User: The target is DNA polymerase III subunit epsilon, from bacteria.

Target sequence: MKEVILDTETTGLSVRDGHRIVEIGCIELENLIPTKNRFHCYLNPERKVSEKALEVHGYTDEFLSTHKKFGDIVDEFLVFIENKRLVIHNAEFDLSHLNNELSLLGKEKLNSENVVDTLALARDKFPGSPISLDALCKRYRIDNSKRTQHTALIDCDLLAKVYINLLDQKEPTLNFKNEDNEKIIINSNDTNRYYKKVVKPSEAELKLHKEYLKNSLKKNFFN

Starting minibinder: GEEEMEEMLEALVHLQFFYEFYEPWLSKKAKDAFDRAHEHPESKEAWIDFVESLGEWIREVEGVDEEEKEQMLEFAEEVLEVLNQ

Folding the sequences together gives this model.
């Protein structure tokens, strides 16, 4: 089975505010083994990078302005990922940005039925624990010393190793093929008390994490 | 009692899912406060410090429209209300 570890960098957080992709990194896996096939590009986002995004990835407006636009590389990108399962940490974020770029070109959204969200995998394995990419690298003793800023290829290399470790455990894993696709495919209507965007826990996740927190607190906390 | 504990546990789960989604974009202060809360999960003050650090970040974050910021601040206030009671 062929899979693609995918990471993006952007001008900012929200597609609603017109943020655009500035870097795409892809590493191909075949049967969980990295191949020599990679896809990488920097992109001219046709807007300014936010100050926080510059802190995150380090790509200046001047640097990016010299590169191709998403429309110039989209066909090559789509060929690279064709018939491969995408593996993304916090897939909602990257998919929202990729689908926004595709929509601006009048192209169909990516098929998200066969996307693995490694953040969701880690939530199931390590409820209540820190599960950022750096935290998972620390847990699995993966050297992340070169990660001084978030760059797509460095993050893809790290995520490939994290992903293999998440699958290599002998613990029971949730069956993602039989799970409600709402965990991976989002944009459903929401009506709850707390923050409603894409960060709402499912009822199963809420129960699991409540039990972890309850057990981790040796006695009633907040006396 | 048990109802207050359940409500608090629920708020903390929502808080953690919020953190995990936004983590790369958060301030160092907010990330450090998250780490301290996980090192001392019994400390109400550690969780309050974390939520307050999130509130500071929300007010300063760029690339989020004002309506979305209001929703995020309302979330932080809801969690603080639960943590203080």
């Amino acid at each position: 089975m062929k899979e693609v570890i995918l990471d993006t960098e952007t001008t900012g957080l929200s597609v609603r505010d017109g943020h655009r992709i500035v870097e795409i990194g892809c590493i191909e896996l075949e049967n969980l083994i990295p191949t020599k096939n990679r896809f990488h590009c920097y992109l001219n986002p046709e807007r300014k990078v936010s100050e926080k995004a510059l802190e995150v990835h380090g790509y200046t407006d001047e640097f990016l302005s010299t590169h191709k636009k998403f429309g110039d590389i989209v066909d090559e990108f789509l060929v690279f990922i064709e018939n491969k399962r995408l593996v993304i940490h916090n897939a909602e974020f990257d998919l929202s940005h990729l689908n926004n770029e595709l929509s601006l070109l009048g192209k169909e959204k990516l098929n998200s039925e066969n996307v693995v969200d490694t953040l969701a995998l880690a939530r199931d394995k390590f409820p209540g624990s820190p599960i950022s990419l750096d935290a998972l690298c620390k847990r699995y003793r993966i050297d992340n010393s070169k990660r001084t800023q978030h760059t797509a290829l460095i993050d893809c290399d790290l995520l490939a190793k994290v992903y293999i470790n998440l699958l290599d455990q002998k613990e029971p894993t949730l069956n993602f093929k039989n799970e409600d696709n709402e965990k991976i495919i989002i944009n459903s209507n929401d009506t709850n008390r707390y923050y409603k965007k894409v960060v709402k826990p499912s009822e199963a996740e809420l129960k699991l994490h409540k039990e972890y927190l309850k057990n981790s607190l040796k006695k009633n906390f907040f006396n | 009692g048990e109802e207050e504990m359940e409500e608090m546990l629920e708020a903390l789960v929502h808080l953690q899912f919020f953190y995990e989604f936004y983590e790369p974009w958060l301030s160092k202060k907010a990330k450090d406060a998250f780490d301290r809360a996980h090192e001392h999960p019994e400390s109400k003050e550690a969780w309050i410090d974390f939520v307050e650090s999130l509130g500071e970040w929300i007010r300063e974050v760029e690339g989020v429209d004002e309506e979305e910021k209001e929703q995020m601040l309302e979330f932080a206030e809801e969690v603080l209300e639960v943590l203080n009671q």

All structures and binding effects here are computed predictions, not laboratory measurements.

Claim: the binder with F17→R + Q71→E and the starting design bind about equally. True or false?

Expert: False; the variant is predicted to bind better and becomes the working design. On binder helix 1, F17 lies against target R123, P201, E205 and H209. Arginine adds a salt bridge to E205, despite the like charge of R123 nearby. On helix 4, E71 keeps glutamine's contact with target Y195 and adds R193. Neither swap can take sole credit.

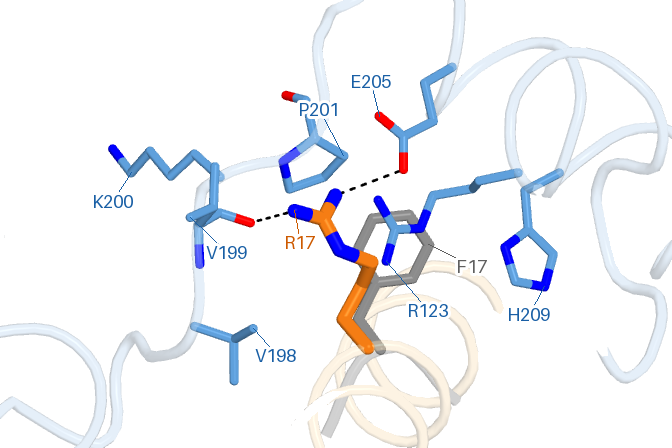
F17→R near target R123, P201 and E205, with the old side chain gray, the new one orange and target residues blue. These views use one predicted model apiece and draw its polar contacts as dashes; the text follows the consensus of the predictions, so the two can differ.

User: Does R17→Y cost us anything in binding?

Expert: Yes, predicted binding drops. Tyrosine touches target K200 and H209, but the salt bridge to E205 becomes a hydrogen bond. That suggests the charge is worth more than the ring's extra contact.

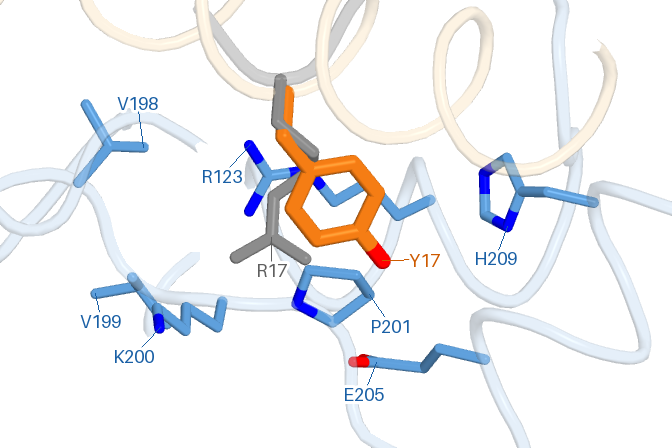
R17→Y beside target R123, K200, E205 and H209.

User: Is Q16→W likely to strengthen binding?

Expert: No, it is predicted to weaken it. Q16, on helix 1, hydrogen-bonds to target H209 and the backbone of G128 and S129. Tryptophan reaches L213 but loses those bonds, so a slim polar side chain seems the better fit.

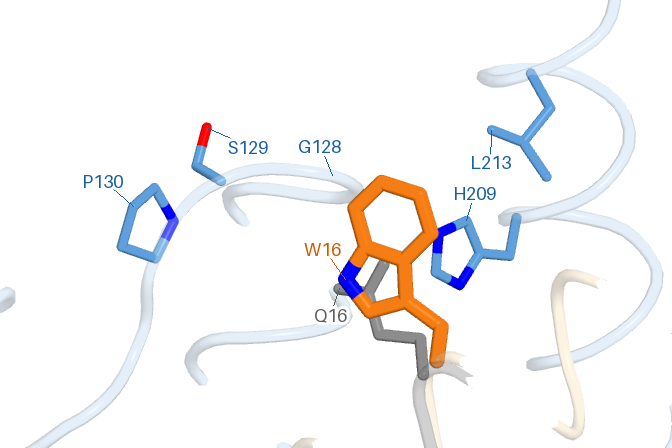
Q16→W with target G128, S129, H209 and L213.

User: True or false: with R17→D, the binder no longer binds as well as the working design.

Expert: True, it is predicted to bind less well. Aspartate forms a salt bridge with target R123 but gives up E205 and P201. Pairing with E205 appears the more useful option.

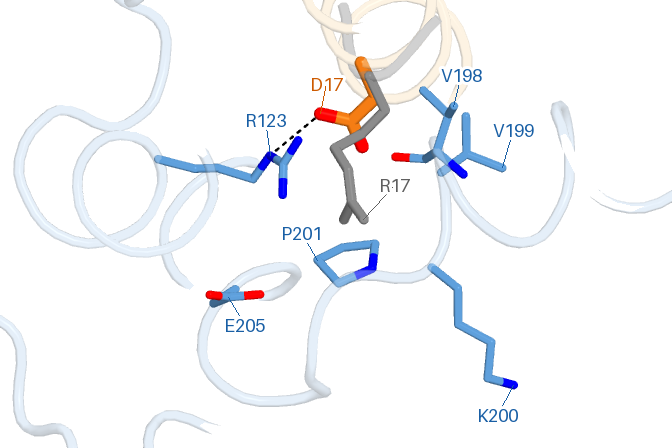
R17→D near target R123, V198, V199 and E205.

User: In which direction does E6→Y + S27→N push binding?

Expert: Downward, in the prediction. On helix 1, E6 has salt bridges to target K210 and K214, which tyrosine trades for contact with L206. Loop residue S27 only grazes target K52, and asparagine finds no lasting partner. The lost charge is a plausible cause, though it isn't isolated.

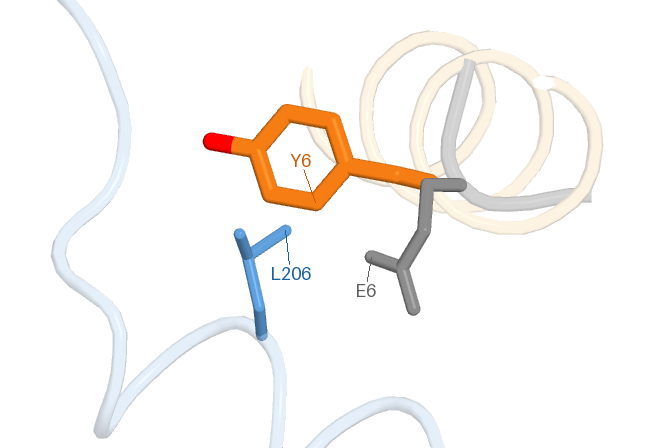
E6→Y near target L206, with the old binder overlaid on the new pose.

User: True or false: L9→Y + E20→K would outperform the working design.

Expert: False, it is predicted to fall far short. Both sit on helix 1, where L9 rests against target L213 and K214, and E20 pairs with R123. Tyrosine may crowd the site and lysine may repel R123, but the variant has no reliable placement from which to judge.

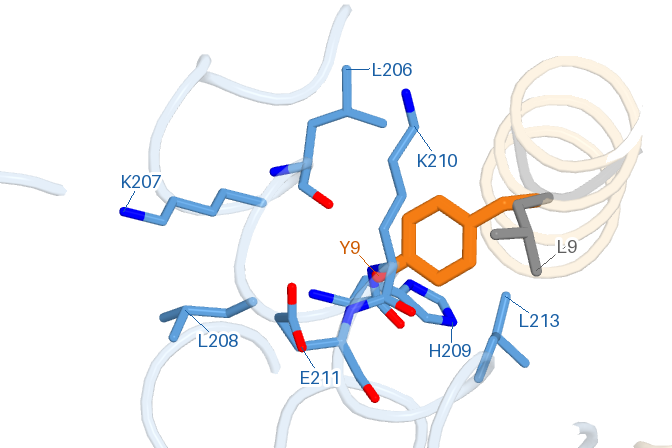
L9→Y near target K210 and L213, with the variant overlaid on the earlier pose.

User: Claim: F34→W + E74→D binds about as well as the working design. True or false?

Expert: False; predicted binding is far worse. F34, on helix 2, leans on target P130, a contact the bulkier tryptophan loses. Binder Q16 also loses its hydrogen bond to target G128. Position 74, on helix 4, stays clear of the target with either acid, so suspicion falls on tryptophan, without proof.

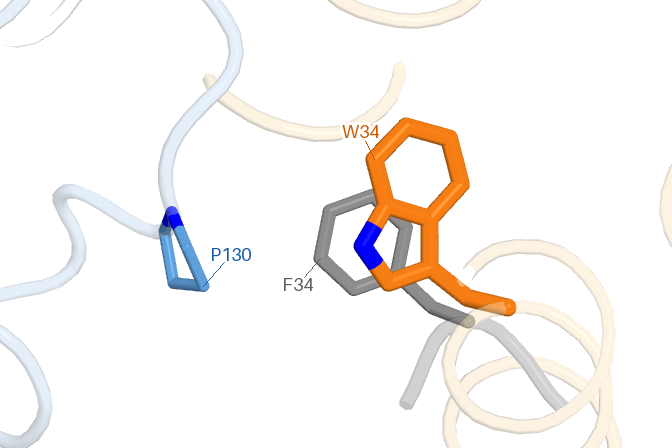
F34→W beside target P130.

User: Does F21→L + E42→Y cost us any binding?

Expert: Yes, a great deal in the prediction. On helix 1, leucine keeps the backbone hydrogen bond to target N90 but loses the ring's contacts with N90, E92 and F93. Loop residue E42 hardly reaches the target, whereas tyrosine meets S216 and L217. The missing ring may be responsible, but the swaps can't be separated.

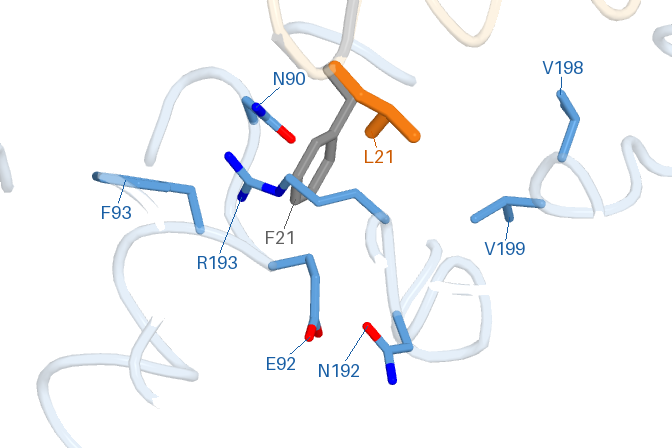
F21→L among target N90, E92, F93 and V199.

User: Is E71→L likely to strengthen binding?

Expert: No, the model has it weakening. Leucine keeps target Y195 but loses R193. An acid may suit that arginine's surroundings, although E71 shows no salt bridge to it.

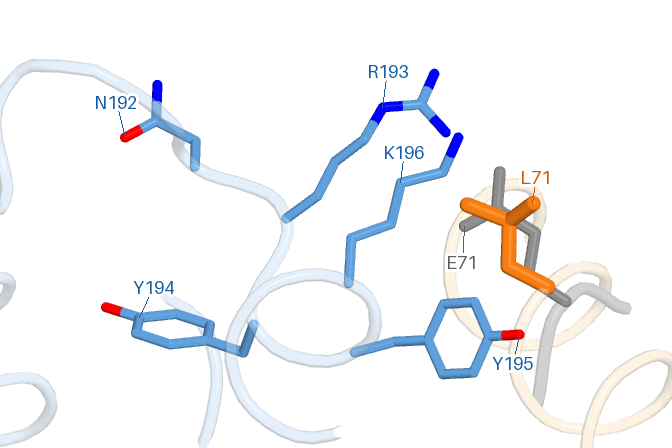
E71→L near target R193 and Y195.

User: True or false: with L26→M, the binder no longer matches the working design.

Expert: False in the sense of falling behind; it is predicted to bind better and is carried forward. This loop position hydrogen-bonds to target K52 through its backbone either way, so its own contacts don't explain the gain. Elsewhere, binder E7 pairs with target R193, and binder A11 and H14 meet target Y194.

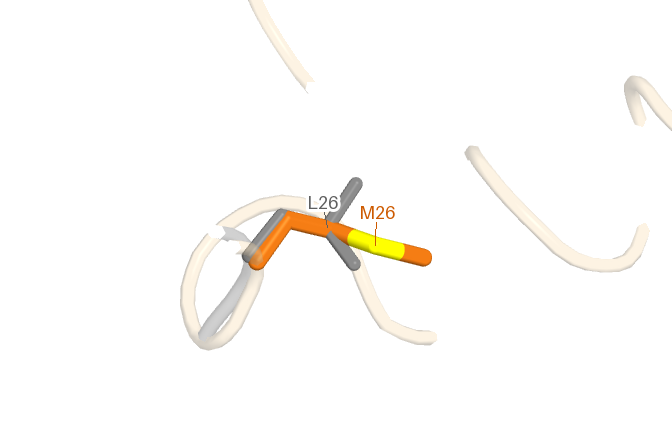
L26→M, with no target residue close enough to draw.

User: In which direction does M5→E + R17→L push binding?

Expert: Sharply downward, as modelled. On helix 1, position 5 trades contact with target F221 for F222 and a salt bridge to K214, while binder E6 loses its own bridge to that lysine. L17 cannot pair with target E205. That fits the other replacements of R17, though E5 may contribute.

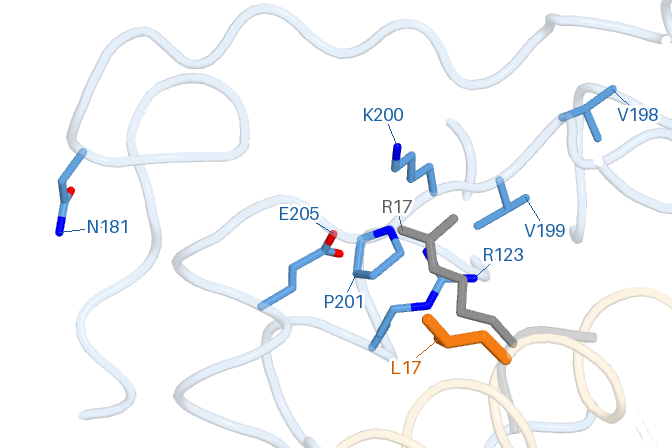
R17→L near target R123, P201 and E205.

User: True or false: E23→I would outperform the working design.

Expert: False, it is expected to do far worse. E23, at the end of helix 1, lies against target S132. A branched, nonpolar side chain may suit that polar spot poorly, but the variant's placement is too uncertain to show why.

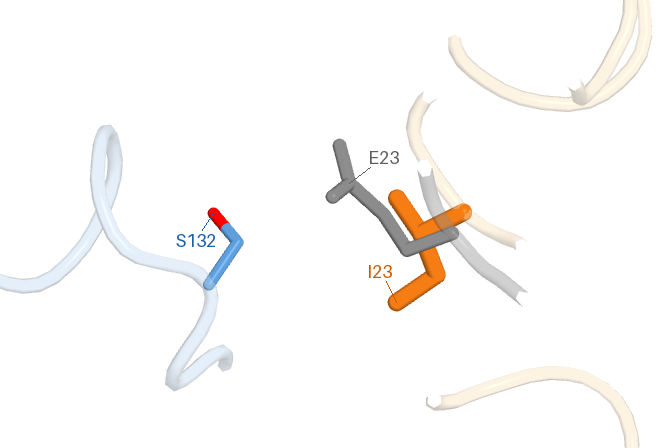
E23→I beside target S132, with the variant overlaid on the earlier pose.

User: Claim: M8→A and the working design bind about equally. True or false?

Expert: True, the predictions are about equal, and M8 stays. Both side chains touch target F222 from helix 1, so methionine's length seems dispensable here.

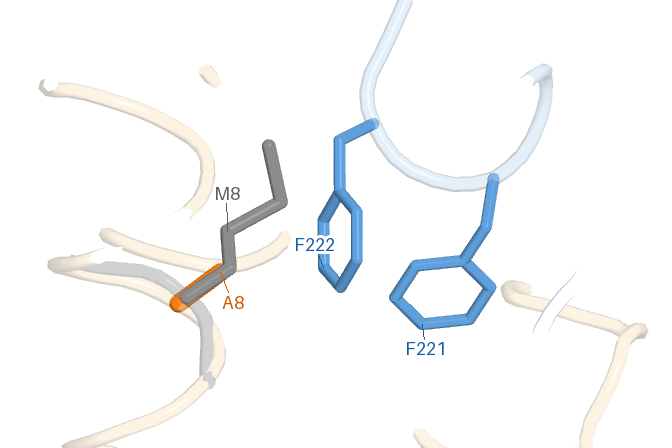
M8→A near target F221 and F222.

User: Does E20→S cost us anything?

Expert: Yes, predicted binding falls steeply. Serine still touches target L119 but loses I131 and the salt bridge to R123. This single swap suggests that glutamate's reach and charge matter, consistent with the earlier lysine variant.

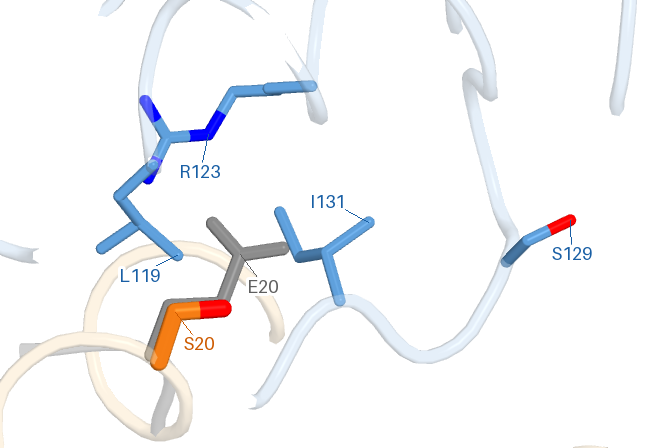
E20→S among target L119, R123 and I131.

User: Is L12→Q likely to strengthen binding?

Expert: No, it is predicted to weaken it greatly. L12, on helix 1, makes a nonpolar contact with target L213. Glutamine hydrogen-bonds to H209 instead, the binder shifts, and its E6 loses the bridges to target K210 and K214. Leucine probably helps seat the helix.

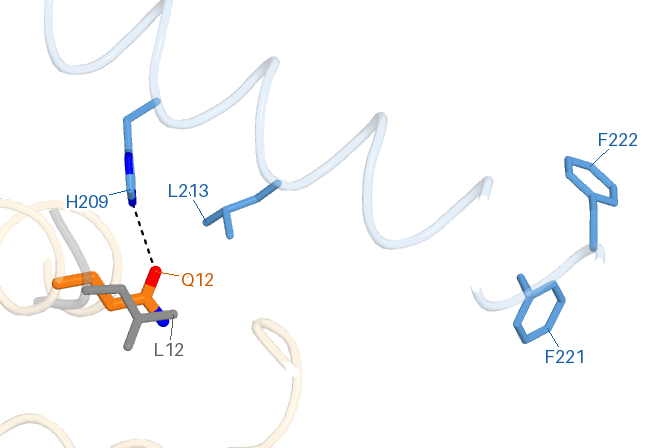
L12→Q near target H209 and L213.

User: True or false: with V13→M, the binder binds less well than the working design.

Expert: False; predicted binding improves, and the swap is kept. On helix 1, methionine retains valine's contacts with target L206 and H209 but drops P201. Binder E42, K44 and W47 newly engage target N220, F221 and L213, respectively, while the R193 and Y194 contacts gained with M26 disappear. The benefit may come from this wider resettling.

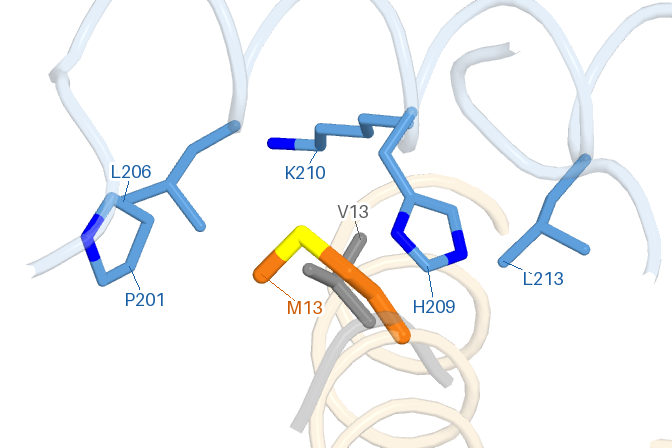
V13→M among target P201, L206 and H209.

User: Which design comes out best?

Expert: The one carrying V13→M + F17→R + L26→M + Q71→E. It is predicted to bind far better than the start, with a confidently modelled interface.

Its sequence: GEEEMEEMLEALMHLQRFYEFYEPWMSKKAKDAFDRAHEHPESKEAWIDFVESLGEWIREVEGVDEEEKEEMLEFAEEVLEVLNQ

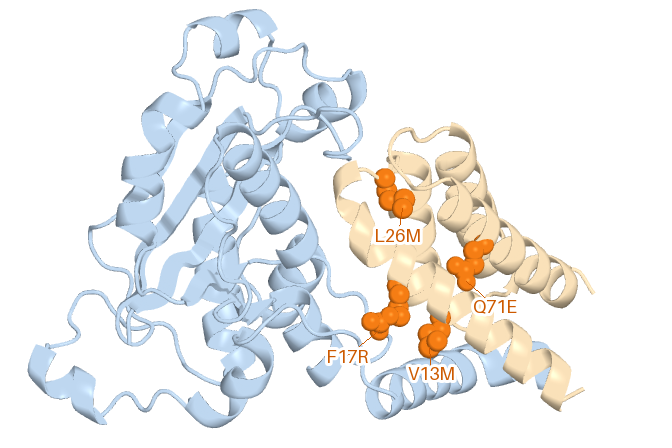
The final complex, with the target pale blue, the binder pale orange and side chains that differ from the start as orange spheres.

User: What does this target want from a binder?

Expert: The predictions favor an interface carried mainly by binder helix 1. It needs nonpolar L12 against target L213, methionine at 13 against L206 and H209, and polar Q16 bonding to the G128 backbone. Arginine at 17 pairs with target E205, glutamate at 20 with R123, and E23 lies against S132.

Binder E6, L9, F21 and F34 also look worth keeping, though they change only in paired swaps. Binder W25 has broad contact around target L13 and F93 but is untested. M26 and E71 are favored without contacting the target in the final model, and position 8 tolerates alanine.

The predictions argue against removing the charges at 17, 20 or 23, putting glutamine at 12, or placing tryptophan at 16. A new contact often fails to make up for the one it replaces.